User: Side chains on exposed beta strands tend to offer a broad surface with little depth, so a binder has to displace water from the greasy ones while accommodating their polar and charged neighbours. How does an 80-residue minibinder manage that on the phenylalanyl-tRNA synthetase alpha subunit from Bacteroidota?

Target: MKKDIVIPVVKDVHLAVVKEWNADFSSHDWIIYLINDMKEPMESVMIMSRGKHRDGRKTSTFRHAFKVVPAKSFIKVELIMENVFPFLNEFVLTYFKGTTLYDKTFMAAPHTIKESNLGDLPVMEVPGILLD

Starting binder: QDEEIDFEEFRALMRKLAKFPPEINVNLIDLMEEMSKLSSDEERKKVVKDFLAKYGYGSEKVDELFDALIKIMRLLGMIQ

Computed backbone of the complex, before any changes:
Amino acid sequence: MKKDIVIPVVKDVHLAVVKEWNADFSSHDWIIYLINDMKEPMESVMIMSRGKHRDGRKTSTFRHAFKVVPAKSFIKVELIMENVFPFLNEFVLTYFKGTTLYDKTFMAAPHTIKESNLGDLPVMEVPGILLD
Amino acid sequence: QDEEIDFEEFRALMRKLAKFPPEINVNLIDLMEEMSKLSSDEERKKVVKDFLAKYGYGSEKVDELFDALIKIMRLLGMIQ
Repeated sequence: MKKDIVIPVVKDVHLAVVKEWNADFSSHDWIIYLINDMKEPMESVMIMSRGKHRDGRKTSTFRHAFKVVPAKSFIKVELIMENVFPFLNEFVLTYFKGTTLYDKTFMAAPHTIKESNLGDLPVMEVPGILLD
Repeated sequence: QDEEIDFEEFRALMRKLAKFPPEINVNLIDLMEEMSKLSSDEERKKVVKDFLAKYGYGSEKVDELFDALIKIMRLLGMIQ
């Protein structure tokens, strides 16, 4: 009997953008969430993000760390400003599941963060945009 | 570069950490947070040494783990 080669592949873990009302400023914010749709916790989670425009402009790099994201839960990562929606926004995620390190890069392509792209999200009961 | 992070360097450092004892995995953020509150590398290295000793590991891994952690902490903005 031949065993398939096991490659560490990120499954059931998502980044999403959600449009949220901010009562303090009577305005909407666009918020990046990490969604753990696994049956196991994510541990020692690290996310780094930056944006790059086709004209050469770049954002600062943003950095986030979380001790644990429980199974079937989500966590707020960062606010994303509308002035970077024309950028290619790259998010590098690393985390542990058990003793195995996983990593994945997610992208928000230019102009894809917009209300007409809102759809159903796993785990979260609000509309959002899944990043690839 | 002052504000630009090398994502490939970050990935490489994380993969290096994954080769250390698995107790690092679940305690990584706590360990780095404890180190970030200290003002000297000497104090931070003692934290690493005490952590490894708690799980029965000798001091031979202290320098390698400390160096990897410090680099990750800088990339995460936890220390200068």

Reply: We can compare each variant with the parent, meaning the best design so far. All the structures and binding effects here are computed, and none is measured.

User: What happens with the binder swaps L28->V, D30->Y and L75->H?

Reply: They are predicted to weaken binding greatly. In helix 2, L28 rests against target S44 and M46, which the shorter valine only grazes. D30 forms a salt bridge with target K67, whereas tyrosine finds no lasting partner. In helix 4, position 75 keeps its backbone hydrogen bond to target R63. Lost packing and charge pairing could both contribute, but their effects can't be separated.

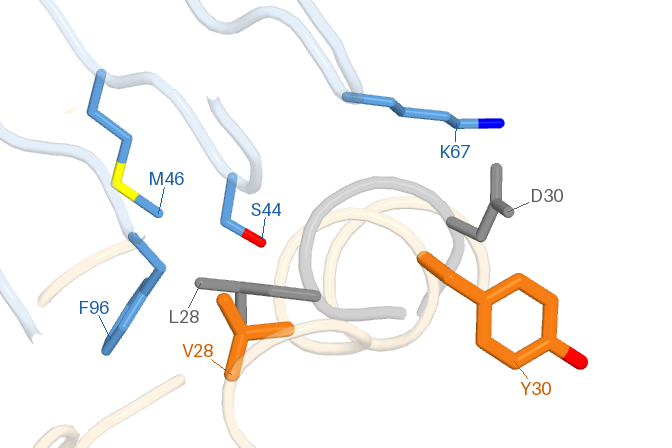
L28->V and D30->Y near target S44, M46 and K67, with old side chains gray, new ones orange and target residues blue. Dashes in these pictures mark polar contacts in a single prediction; the text counts only contacts that most of the models share.

User: How about F10->L, N25->Q and L28->P?

Reply: This variant ranks about level with the parent, which stays. In helix 1, leucine keeps F10's contacts with target M48 and T94 but misses M46. Q25 gives up N25's backbone bond to target S44 and its packing on F96, and P28 retains only target S44. Binder N27 gains hydrogen bonds to target S44 and the K67 backbone, which may compensate.

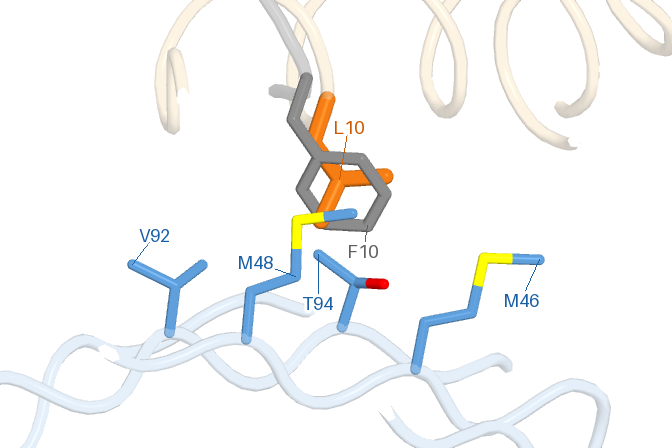
F10->L beside target M46, M48, V92 and T94.

User: And F10->L by itself?

Reply: Predicted binding is essentially unchanged, and the swap isn't kept. Leucine again reaches target M48 and T94, while binder I72 picks up target M46. An aromatic ring appears dispensable here when a reasonably large hydrophobic group replaces it.

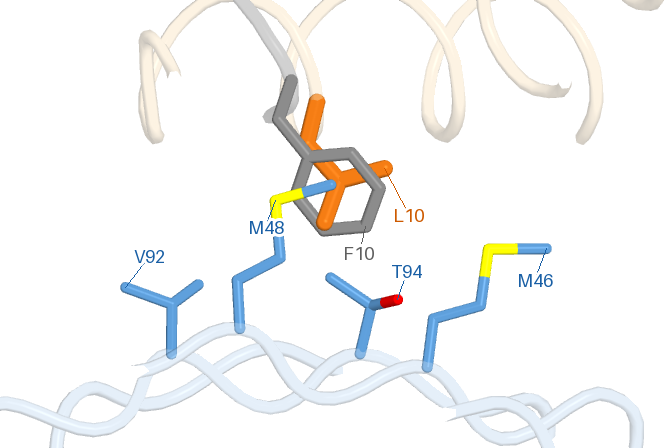
F10->L alone, with target M46, M48, V92 and T94.

User: What do E4->L, F7->W and R11->N do?

Reply: They are expected to reduce affinity sharply. Loop residue E4 loses its salt bridge to target K58. In helix 1, tryptophan covers much the same patch as F7, target M48, S49, R50 and V92, but misses E90. R11 lies against target V92, pairs with D103 and hydrogen-bonds to T105, while the short, neutral asparagine hardly reaches that surface. The lost polar links are a plausible cause, though no swap is isolated.

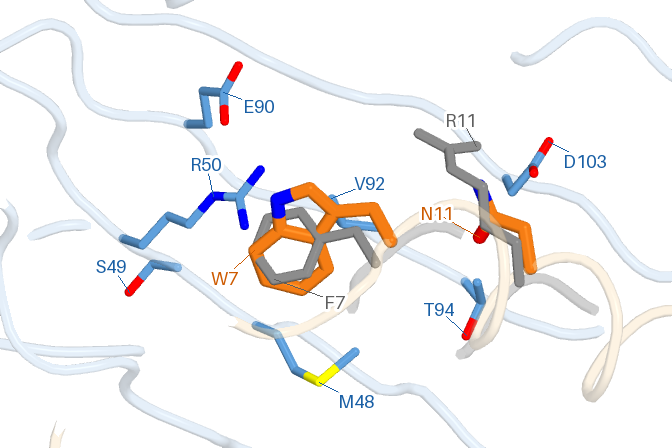
F7->W and R11->N among target M48, R50, E90, V92 and D103.

User: What about E3->Y, M14->S and L75->P?

Reply: The variant ranks far worse, and the binder can't be placed reliably on the target. In the parent, E3 only brushes the target, but M14 in helix 1 sits among target M46, T94, F96 and L101. Serine would probably leave that space unfilled, and proline could distort helix 4 where its backbone bonds to target R63. Both ideas are inferences from the parent's structure.

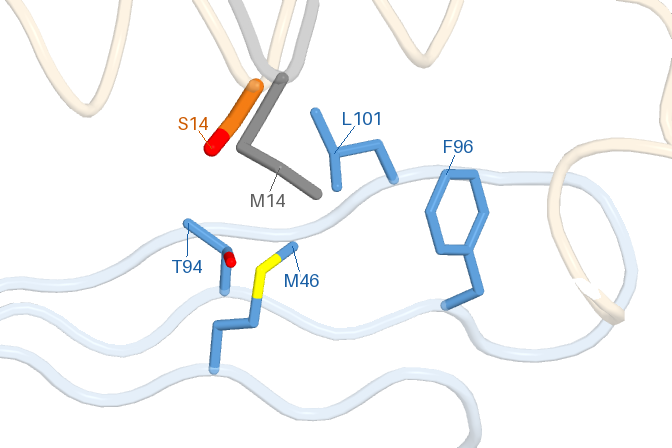
M14->S with target M46, T94, F96 and L101.

User: How does F10->V fare?

Reply: It is predicted to weaken binding. Of the ring's partners, target M46, M48 and T94, valine holds only M48. Since leucine is tolerated and still touches T94, reach may be what matters. Valine's branching next to the backbone also suits a helix less well.

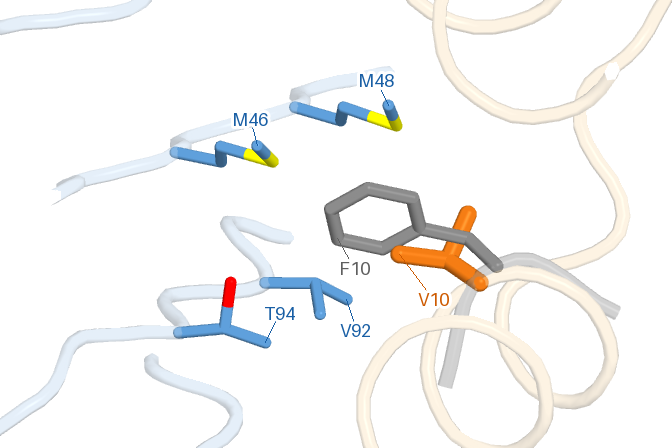
F10->V facing target M46, M48, V92 and T94.

User: And V26->I?

Reply: It is expected to make little difference, so the parent stands. V26 in helix 2 leans on target E43, while isoleucine only skims E43 and S44. That contact seems to contribute little.

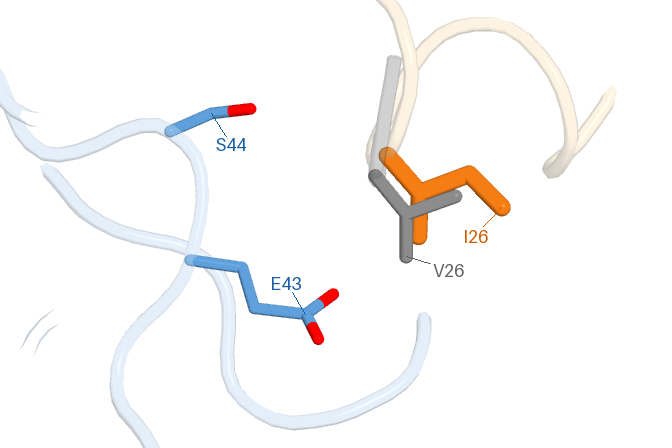
V26->I next to target E43 and S44.

User: What comes of I5->A, N25->M and L75->R?

Reply: They are expected to hurt badly. Loop residue I5 nestles against target M48, T61 and R63 and makes a backbone hydrogen bond to R50, none of which survives with alanine. M25 and R75 preserve the contacts of the residues they replace. That points toward the loop losing its hydrophobic anchor, although the other swaps may share the cost.

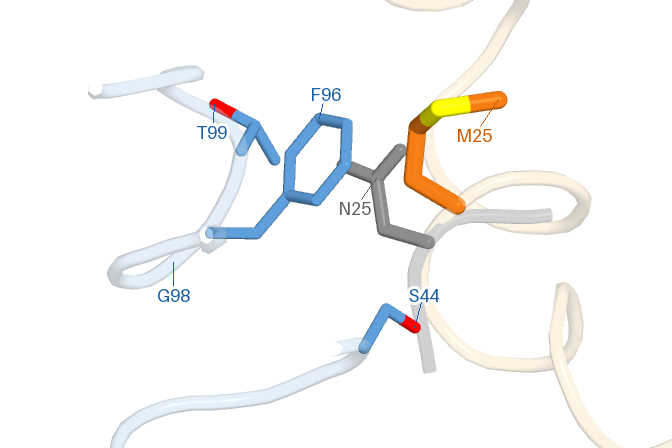
N25->M near target S44, F96, G98 and T99.

User: What does L75->N do alone?

Reply: It ranks worse. The backbone bond to target R63 persists, while elsewhere binder I72 gains target M46 and binder V26 loses target E43. These contacts don't readily explain the drop. Asparagine favors helices less than leucine does, so the cost may lie within helix 4.

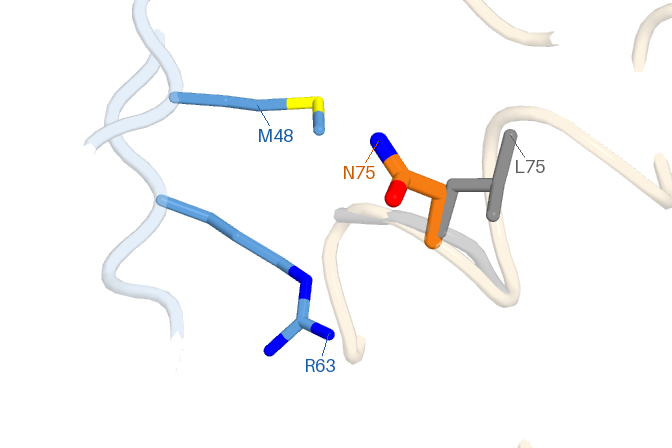
L75->N beside target M48 and R63.

User: And I29->V?

Reply: This swap is predicted to strengthen binding, and the variant becomes the parent. I29 in helix 2 touches target S44 and K67; valine keeps both and adds F66. Binder L28 now reaches target F96 and binder M32 reaches target M46, although binder R15 leaves target L101. Trimming one carbon may let helix 2 settle more snugly against the strands.

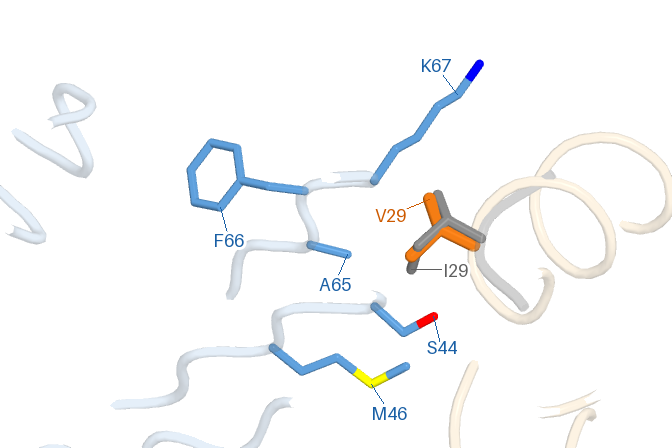
I29->V with target S44, M46, F66 and K67.

User: What is the effect of M14->W?

Reply: It is expected to reduce affinity severely, and no dependable bound arrangement emerges. The parent's flexible methionine fits between target M46, T94 and L101, where a rigid double ring is probably too bulky. The serine-containing variant also suffers, but this single swap shows that position 14 itself is sensitive.

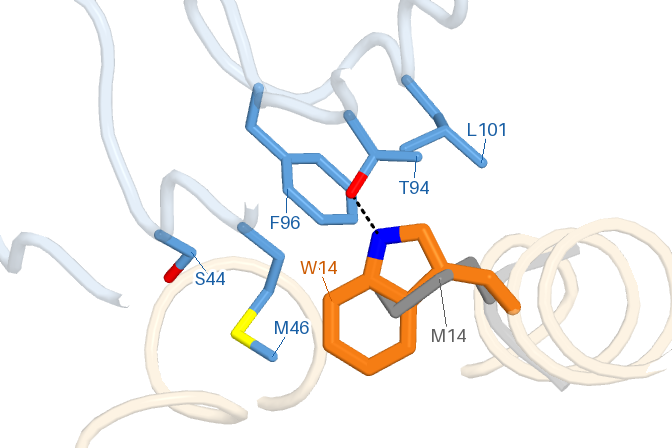
M14->W amid target M46, T94, F96 and L101.

User: How about L17->I, E23->P and L76->F?

Reply: Together they are expected to enhance affinity, and all three join V29 in the new parent. In helix 4, L76 contacts target M46 and M48, and phenylalanine extends that to I47 and R63. A broad ring suits methionines and the long side chain of arginine. Binder N25 also gains a hydrogen bond to the target G98 backbone, while binder I5 and L28 lose some packing.

Positions 17 and 23 have no persistent target contact before or after, though proline might stiffen its loop. F76 offers the most visible explanation, but the credit belongs to the group.

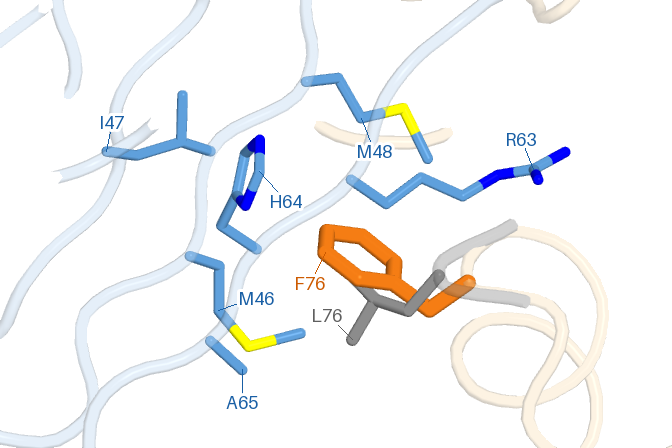
L76->F against target M46, I47, M48 and R63.

User: What happens with F10->V, V26->N and L28->Y?

Reply: The variant ranks far worse. F10 in this parent spans target M46, M48, V92 and T94, and valine again holds only M48. N26 hydrogen-bonds to target E43 and S44, and Y28 adds packing on target M46 and F96, but binder N25 loses its hydrogen bonds. The gains apparently don't offset the losses, consistent with the cost of F10->V alone.

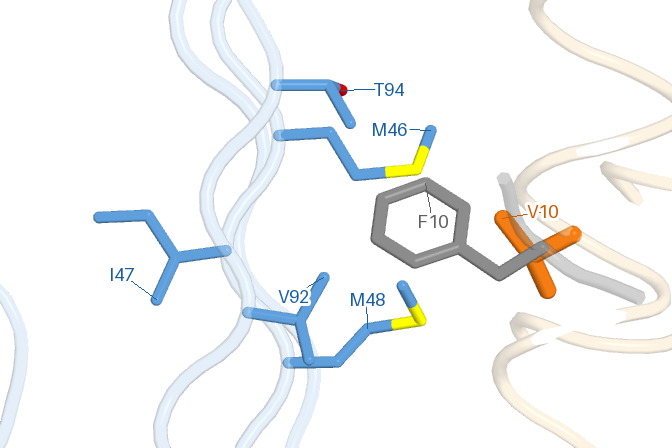
F10->V near target M46, I47, M48, V92 and T94.

User: And F7->Y, F10->L and N27->D?

Reply: Predicted affinity stays about the same, and the parent is retained. Tyrosine keeps F7's packing on target M48 and V92, trades S49 for E90, and hydrogen-bonds to the R50 backbone. L10 covers target M46, M48 and T94. N27 scarcely meets target S44, whereas aspartate forms a salt bridge with target K67. The new polar links bring no net gain, perhaps because they replace good interactions with water.

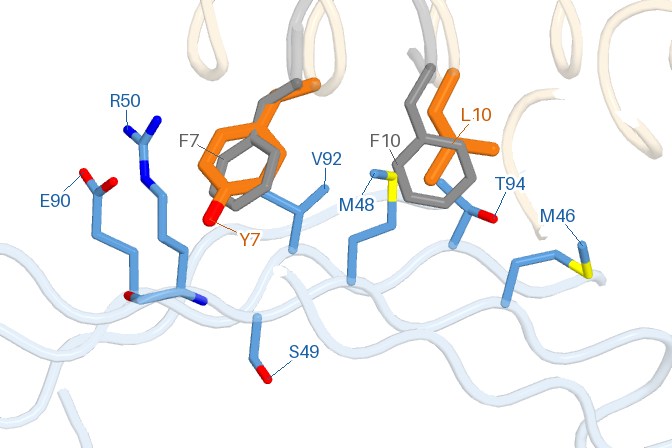
F7->Y and F10->L with target M48, R50, E90, V92 and T94.

User: What about I5->L, F7->L and F76->I?

Reply: They are predicted to weaken binding by a large margin. Position 5 has no stable contact in either this parent or the variant. L7 exchanges target S49 for E90, and I76 keeps target M46 and R63 but loses I47 and M48. Removing two rings around target M48 plausibly thins the packing, though neither loss is tested alone.

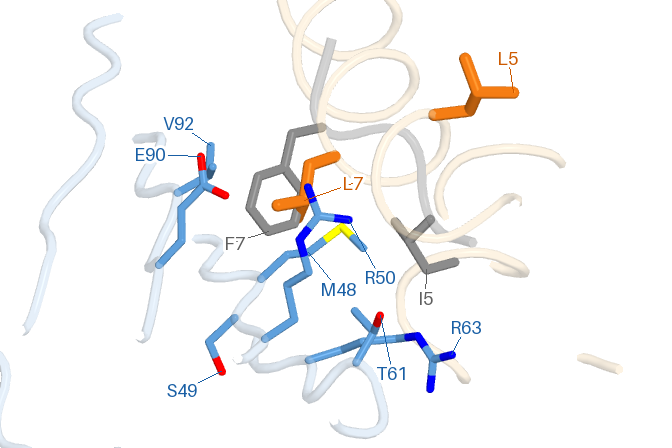
F7->L and I5->L around target M48, S49, R50, R63 and V92.

User: How do E4->D, R11->V and M14->N fare?

Reply: They are expected to hurt a great deal. D4 forms a salt bridge with target R50, which E4 only grazes. However, V11 merely touches target D103, giving up R11's packing on V92 and hydrogen bond to T105. N14 keeps target T94 but loses M46 and L101. A polar amide probably suits that greasy patch poorly, and losing the arginine may add to the damage.

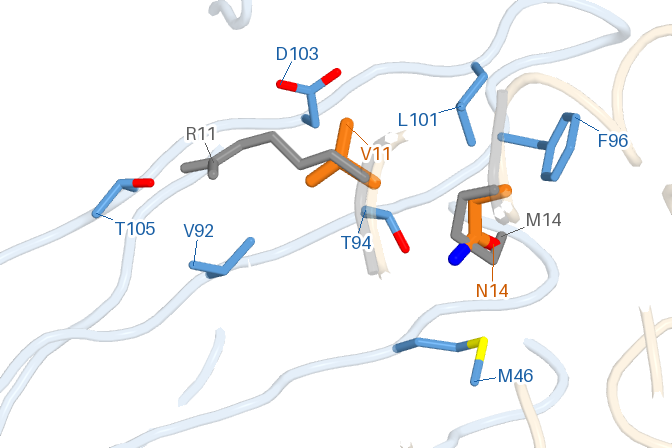
M14->N and R11->V with target M46, V92, T94, L101, D103 and T105.

User: Which design comes out best overall?

Reply: The one carrying L17->I, E23->P, I29->V and L76->F. It ranks far better than the start, and its interface is predicted with confidence.

Final binder: QDEEIDFEEFRALMRKIAKFPPPINVNLVDLMEEMSKLSSDEERKKVVKDFLAKYGYGSEKVDELFDALIKIMRLFGMIQ

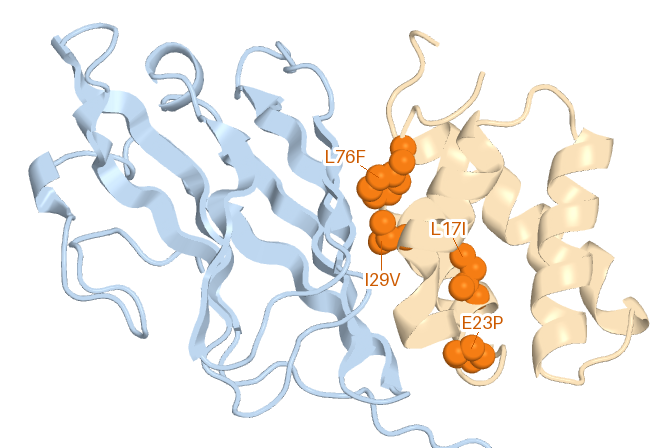
The whole final complex, with the target pale blue, the binder pale orange and side chains that differ from the start as orange spheres.

User: So what does this target want from a binder?

Reply: The predictions favor well-fitted hydrophobic cover over target M46, M48, V92, T94 and L101, supplied mainly by binder positions 7, 10, 14 and 76. They favor phenylalanine or leucine at 10, flexible methionine at 14 and, on helix 2, valine over isoleucine at 29. Evidence from combined swaps supports phenylalanine at 76 and phenylalanine or tyrosine at 7.

Around that core, the favored design links binder R11 to target T105, binder R15 to target D103 and binder D30 to target K67, with backbone bonds from binder N25 and L75 to target S44 and R63.

The predictions argue against valine at 10, tryptophan at 14 and asparagine at 75. Less directly, they disfavor small polar residues at 14 and short replacements for R11. Extra hydrogen bonds or salt bridges at the rim aren't expected to make up for a poorly packed core.